# Side-chain swaps in a minibinder against a universal stress protein

The site on this universal stress protein from Aquificota posed a mixed chemical problem. A strand edge offered backbone hydrogen bonds, hydrophobic side chains lay beside it, and a neighbouring helix carried both positive and negative charges. A binder had to cover the oily surface without leaving polar groups buried and unpaired.

Target sequence: MSYKNILVGYDGSDPSKKALKKAVELSKIMKSDLHIVGVVRPFQFAAVDFILPEEIEAYEKEEISKEERFLKEALEIAKESGIEAKTKVLEGEPAEELMSYADANGCDLIVVGHRGAGGFKRLILGTTAGNLVKYANQSVLVVK

Starting binder, 63 residues: FSEEIVRILSALGIPPDEISPEEAREILRVLAEDDDVVIFKPNDDDDGEVHIPPEAFRKLLEQ

A model of the two together, with the target as the first chain:
Amino acid sequence: MSYKNILVGYDGSDPSKKALKKAVELSKIMKSDLHIVGVVRPFQFAAVDFILPEEIEAYEKEEISKEERFLKEALEIAKESGIEAKTKVLEGEPAEELMSYADANGCDLIVVGHRGAGGFKRLILGTTAGNLVKYANQSVLVVK
Amino acid sequence: FSEEIVRILSALGIPPDEISPEEAREILRVLAEDDDVVIFKPNDDDDGEVHIPPEAFRKLLEQ
Repeated sequence: MSYKNILVGYDGSDPSKKALKKAVELSKIMKSDLHIVGVVRPFQFAAVDFILPEEIEAYEKEEISKEERFLKEALEIAKESGIEAKTKVLEGEPAEELMSYADANGCDLIVVGHRGAGGFKRLILGTTAGNLVKYANQSVLVVK
Repeated sequence: FSEEIVRILSALGIPPDEISPEEAREILRVLAEDDDVVIFKPNDDDDGEVHIPPEAFRKLLEQ
């Protein structure tokens, strides 16, 4: 029997919830470790007013707190299936941070939704999934 | 194991000789449940894609 480390990207979106469900079930069958990681993007100012540095820090802290709440929900979902997962919030570009985490923690499979919370288009793959498919050293399971 | 099952297991990094038929069936059931999934193997954008259609897959599993 092969034991794998599974990484799932989770941002609370419906596609990421489906990805989490698949990852949890796979982790149970494969008897693997499960890592649930959320990535918060840096603040973007492209179309907004002048914003003070203090307001940027507050916005970023709120986004981190929101992601921490999402990961707490994800952890409860895993516990309902008998999986004790590890969670982590990272800051940066989602695909880059997920790949870096997977490399550092020996994850063998990356599970993501086909698009994240920022995706609106009817593209086959969102930016995160597309970049993972192109650049990850691990197999990538994309859940629609 | 069929060639398709071996391809799916290989894409997940599972050697076919390290998994029981029962465990393989459970993995396939989970992958086929409700929604389509696609597995991309590293090192090849085009040749590594494995598409898992849910309805055909369920018929294969006879569950």

Every binding outcome here was judged from the interface of a predicted structure, so neither structures nor outcomes were measured.

In the starting model, the binder's first strand ran along the target's, with binder V38 and F40 hydrogen bonded to the backbone of target V142 and V140. The binder's second helix lay against target E25, L26 and I29, and its first helix reached target L109 and S139. This design was the first baseline, the running best against which a trial was compared.

## Trial 1: E to R at position 33, H to E at position 51

Binder E33, in a loop, only grazed target K22, and H51 on the second strand had no steady contact. The pair gave a predicted gain and became the baseline.

R33 formed a salt bridge with target E25 and a backbone hydrogen bond to target K22, while E51 stayed off the interface. Replacing an acid with a base near a target glutamate was the likely benefit, although the swaps were not tested separately.

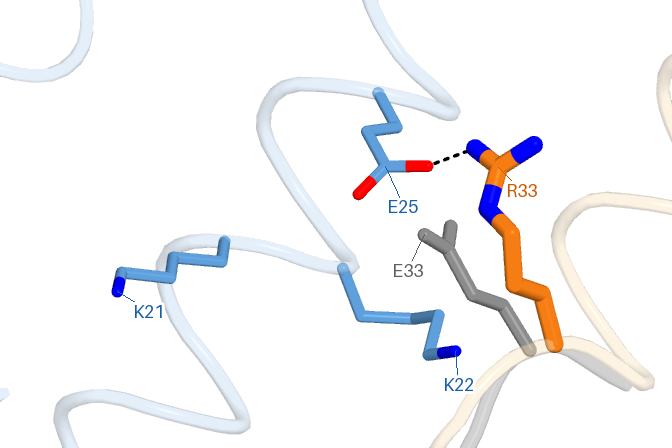
E to R at position 33, with the old side chain in gray, the new one in orange, and target K21, K22 and E25 in blue. Here and below, any dashes link polar atoms that lie close in one sampled model; the text counts only contacts that most of the models share.

## Trial 2: D to P at position 36, F to Y at 40, K to A at 41, N to K at 43

Binder D36 rested against target K144 and bonded to its backbone, and F40 covered target V133 and V142. K41 brushed target S139, and K41's near neighbour N43 had no lasting partner. A predicted gain followed, and all four swaps were kept.

P36 retained the backbone bond, Y40 reproduced the phenylalanine's contacts, and binder D34 gained a salt bridge with target K21, though it also sat near the like charge of target E25. Proline may have stiffened the approach to the strand, but no single swap could be credited.

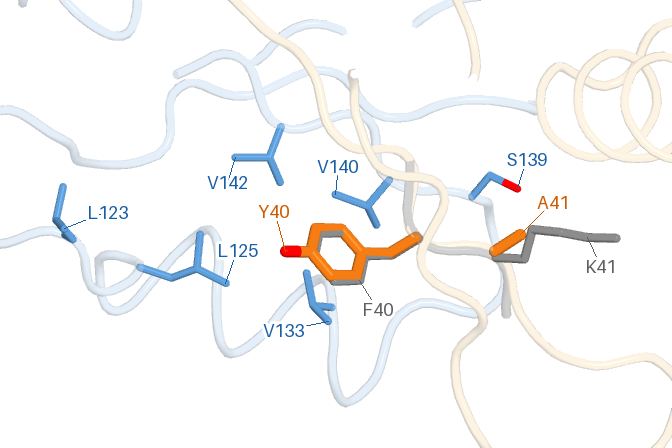
F to Y at position 40 and K to A at position 41, with target L123, L125, V133, S139, V140 and V142.

## Trial 3: E to K at position 18, E to K at 26, V to L at 37

Binder E18 skimmed target Y3, E26 leaned on target I29, and V37 sat among target K22, L141 and V143. The result was a predicted loss, so the baseline stood.

L37 kept the same partners, but K26 scarcely reached target I29, and the bridge from binder D34 to target K21 disappeared. Two charge reversals may have suited this lysine-rich surface poorly, or the larger leucine may have shifted the adjacent loop.

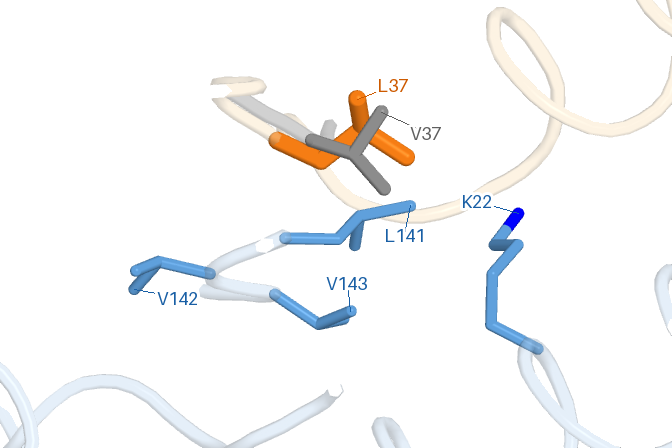
V to L at position 37, with target K22, L141, V142 and V143.

## Trial 4: D to V at position 35

In the loop before the first strand, binder D35 made a salt bridge with target K18 and a backbone hydrogen bond to target K22. Predicted binding was essentially unchanged, and the swap was not adopted.

V35 lay against target K18 and K144. Nonpolar contact with the lysines' long side chains may have offset the missing polar interactions.

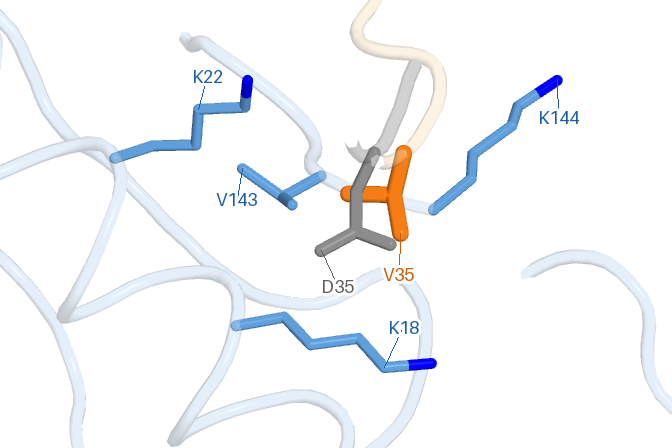
D to V at position 35, with target K18, K22, V143 and K144.

## Trial 5: L to P at position 12, D to P at 34, E to G at 49

Binder L12, in the first helix, touched target L109. In the loops, D34 paired with target K21 and E49 met target V133. These swaps brought a large predicted loss and were discarded.

The binder could no longer be placed reliably, so no new contacts could be read. Proline lacks the amide hydrogen that a helix uses, which made position 12 a plausible culprit, though either loop swap could have contributed.

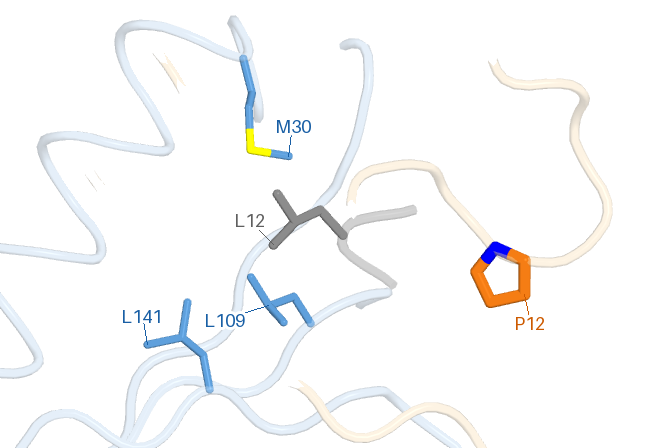
L to P at position 12, with the variant laid onto the earlier design's pose beside target M30, L109 and L141.

## Trial 6: F to M at position 1, E to S at position 49

Binder F1 had no regular contact with the target, while E49 rested on target V133. The variant showed a predicted gain and replaced the baseline.

Binder M1 also stayed clear, and S49 touched target V133 only lightly. Removing a charge beside a hydrophobic residue may have helped, but the contacts did not reveal which swap mattered.

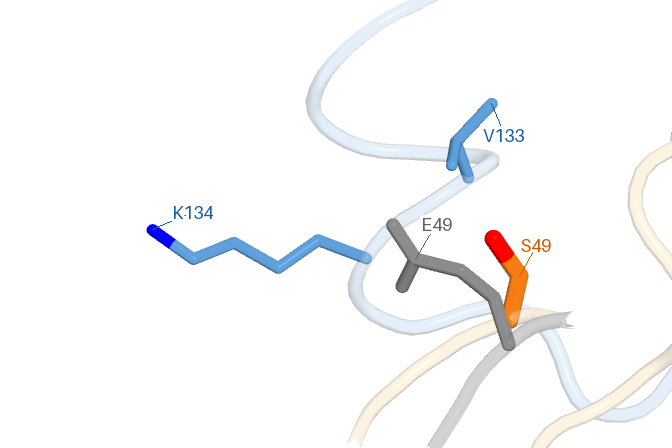
E to S at position 49, with target V133 and K134.

## Trial 7: K to R at position 59

Binder K59 sat in the third helix without a steady target partner. The swap produced a predicted gain and was carried forward.

R59 had no partner either, and binder D35 lost its backbone bond to target K22. The contacts did not explain the improvement.

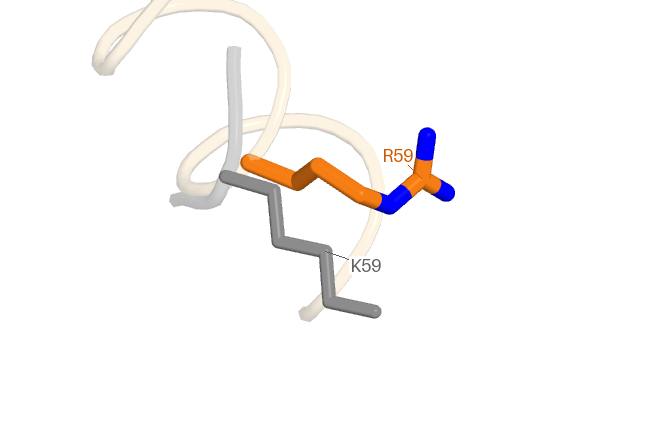
K to R at position 59, with no target residue close enough to be drawn.

## Trial 8: L to F at position 12, V to Y at 38, Y to Q at 40

Binder L12 contacted target L109, V38 paired with the backbone of target V142, and Y40 covered target V133 and V142 while bonding to V140. The predicted loss was large, and the baseline was retained.

No trustworthy pose emerged. Glutamine at 40 would have removed an aromatic cover from two valines, and phenylalanine at 12 might have been too bulky, but the three effects could not be separated.

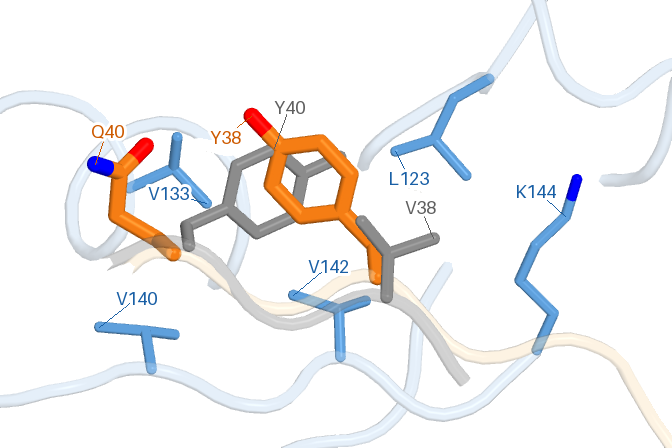
Y to Q at position 40 and V to Y at position 38, with target L123, V133, V140, V142 and K144.

## Trial 9: D to T at position 35, Y to F at position 40

Binder D35 held its salt bridge with target K18, and Y40 lay over target V133 and V142. Together the swaps caused a large predicted loss, and neither was kept.

T35 touched target K18 and K144 without the bridge, while F40 kept the tyrosine's contacts. Valine at 35 had given up the same bridge at no apparent cost, so that alone seemed an insufficient explanation. The missing tyrosine hydroxyl or the combination may have mattered.

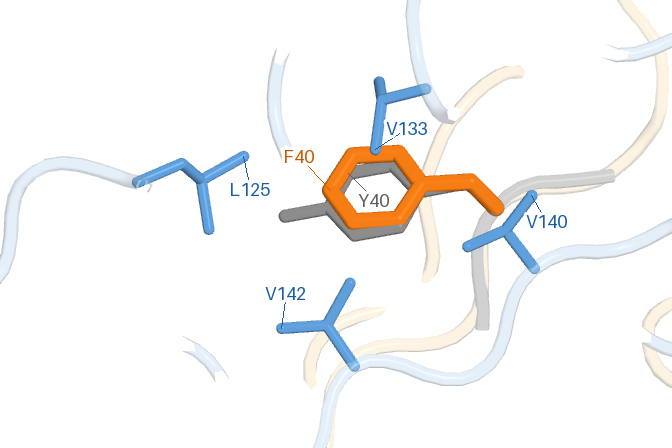
Y to F at position 40, with target L125, V133, V140 and V142.

## Trial 10: P to D at position 36

Binder P36 shared a backbone hydrogen bond with target K144. Restoring the starting residue left predicted binding about level, and proline stayed.

D36 kept that bond and added packing against target K144. The position appeared to work mainly through its backbone, which suggested that proline had contributed little in trial 2.

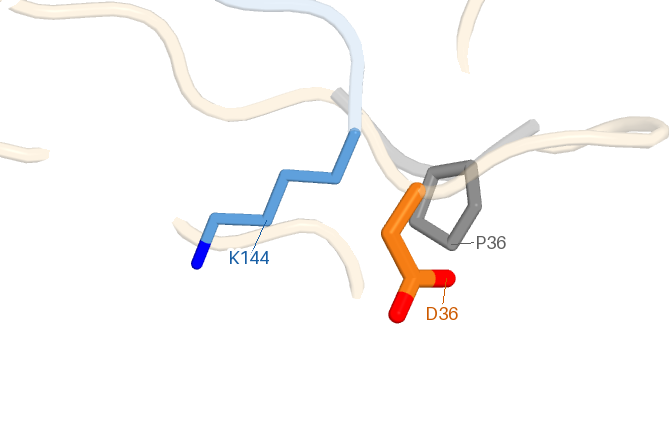
P to D at position 36, with target K144.

## Trial 11: V to H at position 30, V to I at position 38

Binder V30, in the second helix, nestled among target E25, L26 and I29, and V38 was backbone-paired with target V142. A large predicted loss left the baseline in place.

H30 kept target I29 and a backbone bond to target K22, but lost E25 and L26. I38 preserved the strand pairing and added contact with target K144. The likelier cause was a larger, more polar ring fitting badly where valine had met the target helix.

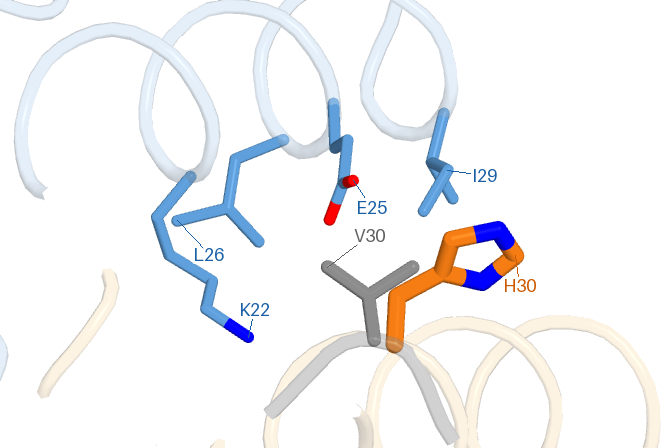
V to H at position 30, with target K22, E25, L26 and I29.

## Trial 12: I to V at position 52

Binder I52, on the second strand, made no persistent contact with the target. Shortening it by one carbon led to a predicted loss, and isoleucine was retained.

V52 was also off the interface, and binder L31 and D35 even gained contacts. Looser packing within the binder was a possible reason, but the interface offered none.

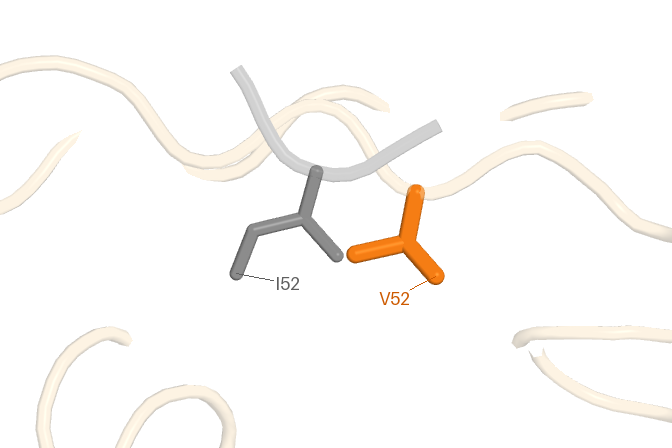
I to V at position 52, with the old binder laid onto the new pose and no target residue near enough to draw.

## Trial 13: A to M at position 11, E to R at 18, A to I at 41, P to L at 42

Binder A11 made a backbone hydrogen bond to target S139, and P42 fitted against target N137, Q138 and S139. E18 and A41 grazed target S2 and S139, respectively. This set was dropped after a large predicted loss.

The model gave no dependable placement. Three swaps enlarged residues around target S139, so crowding of that loop was a reasonable, unproven explanation.

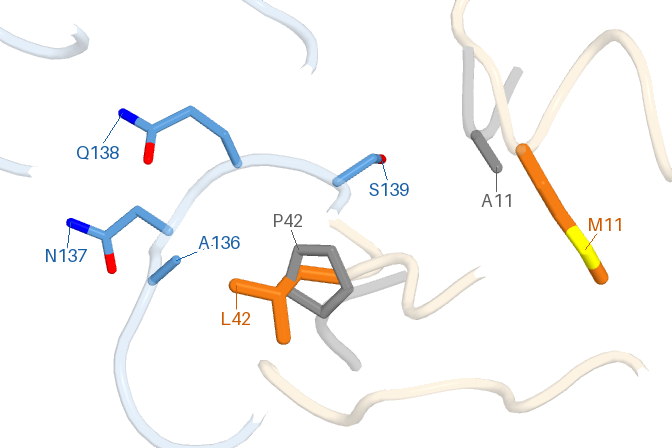
P to L at position 42 and A to M at position 11, with target A136, N137, Q138 and S139.

## Trial 14: Y to F at position 40

Binder Y40 lay on target V133 and V142 and bonded to the backbone of target V140. Removing only its hydroxyl gave a predicted loss, so tyrosine remained.

F40 made the same contacts, leaving the preference unexplained. The loss was smaller than in trial 9, which implied that threonine at 35 had added to the cost there.

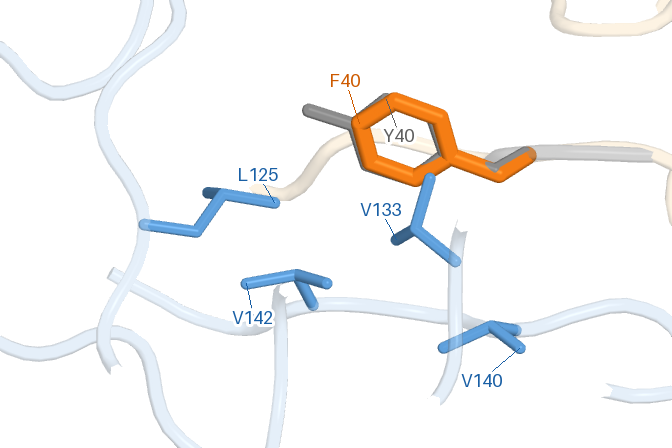
Y to F at position 40, beside target L125, V133, V140 and V142.

## Trial 15: E to D at position 18, L to R at 31, V to F at 38, A to G at 41

Binder L31 pressed on target L26, and V38 paired with target V142. E18 and A41 had only glancing contacts with target S2 and S139. The outcome was a large predicted loss, and nothing was carried forward.

The bound arrangement became uncertain. Arginine at 31 may have forced a charge into hydrophobic packing, and glycine at 41 may have loosened the strand. The effect of F38 could not be judged separately.

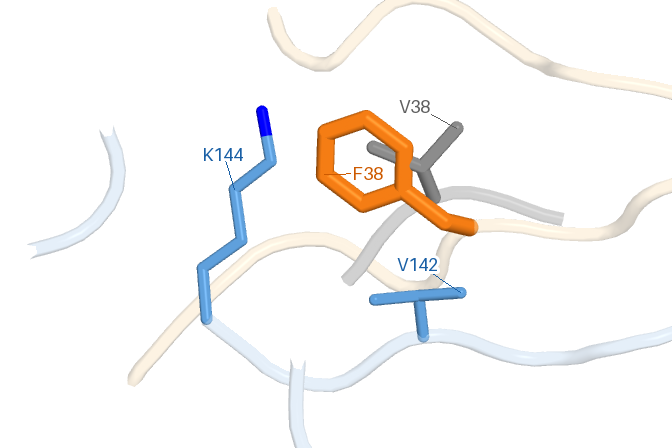
V to F at position 38, with the variant laid onto the earlier design's pose beside target V142 and K144.

## Trial 16: S to G at position 49

Binder S49 was just within reach of target V133. The swap registered a predicted loss and was set aside.

G49 had no steady target contact. Serine may have been a useful compromise in this loop, smaller than glutamate and uncharged, yet less flexible than glycine.

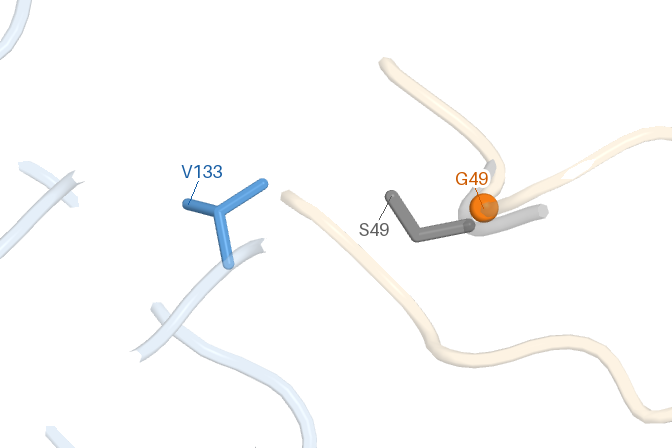
S to G at position 49, with target V133.

## Trial 17: I to V at position 19, V to Y at 38, D to E at 46

Binder loop residues I19 and D46 had no stable partners, and V38 engaged target V142 through its backbone. The three swaps yielded a predicted gain and entered the baseline.

Y38 kept the strand pairing and reached target L123, V19 settled against target M30, and E46 remained free. Binder I14 and E18 also picked up target Y3 and S2, respectively. Wider hydrophobic coverage probably helped, though no swap was isolated. Tyrosine at 38 had also appeared in trial 8, which pointed to its companions there as the likelier problem.

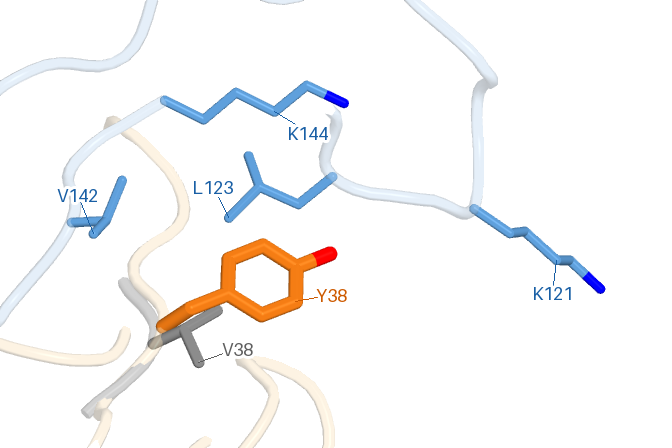
V to Y at position 38, with target K121, L123, V142 and K144.

## The final design

The design from trial 17 was the best overall, with a large predicted gain over the start and a confidently modelled interface. It carried M1, V19, R33, P36, Y38, Y40, A41, K43, E46, S49, E51 and R59 as its changed residues.

Final sequence: MSEEIVRILSALGIPPDEVSPEEAREILRVLARDDPVYIYAPKDDEDGSVEIPPEAFRRLLEQ

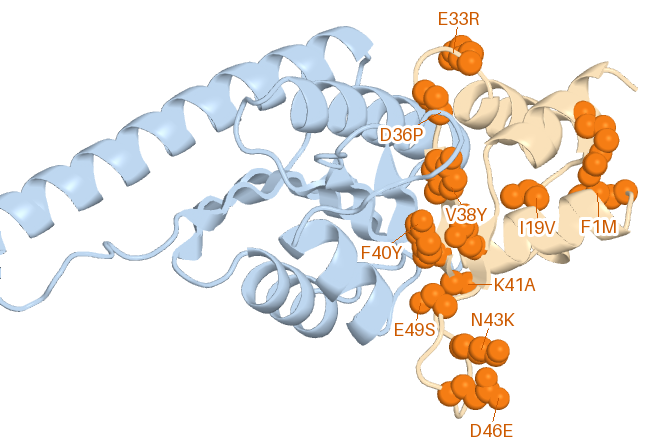
The whole final complex, with the target in pale blue, the binder in pale orange, and side chains that differ from the start as orange spheres.

## What this target wants from a binder

The predictions favored backbone pairing from binder positions 36, 38 and 40 to target K144, V142 and V140. Position 36 accepted proline or aspartate. At 40, over target V133 and V142, tyrosine was preferred to phenylalanine, and in the best design both Y38 and Y40 reached target L123.

Beside the strand, the favored designs kept aliphatic side chains: L12 on target L109, I14 and V19 on target M30, V30 against target L26 and I29, and L31 and V37 on target L141. Complementary charges lined the target helix, with binder R33, D34 and D35 facing target E25, K21 and K18, although valine could stand in at 35. Single swaps also favored serine over glycine at 49 and, away from the interface, arginine over lysine at 59 and isoleucine over valine at 52.

The predictions disfavored variants with proline in the first helix, large polar or charged residues at 30 or 31, threonine at 35, glutamine at 40, or extra bulk at 11, 41 and 42 around target S139. Each of these warnings came from combined swaps, so it applied more firmly to the combination than to any one residue.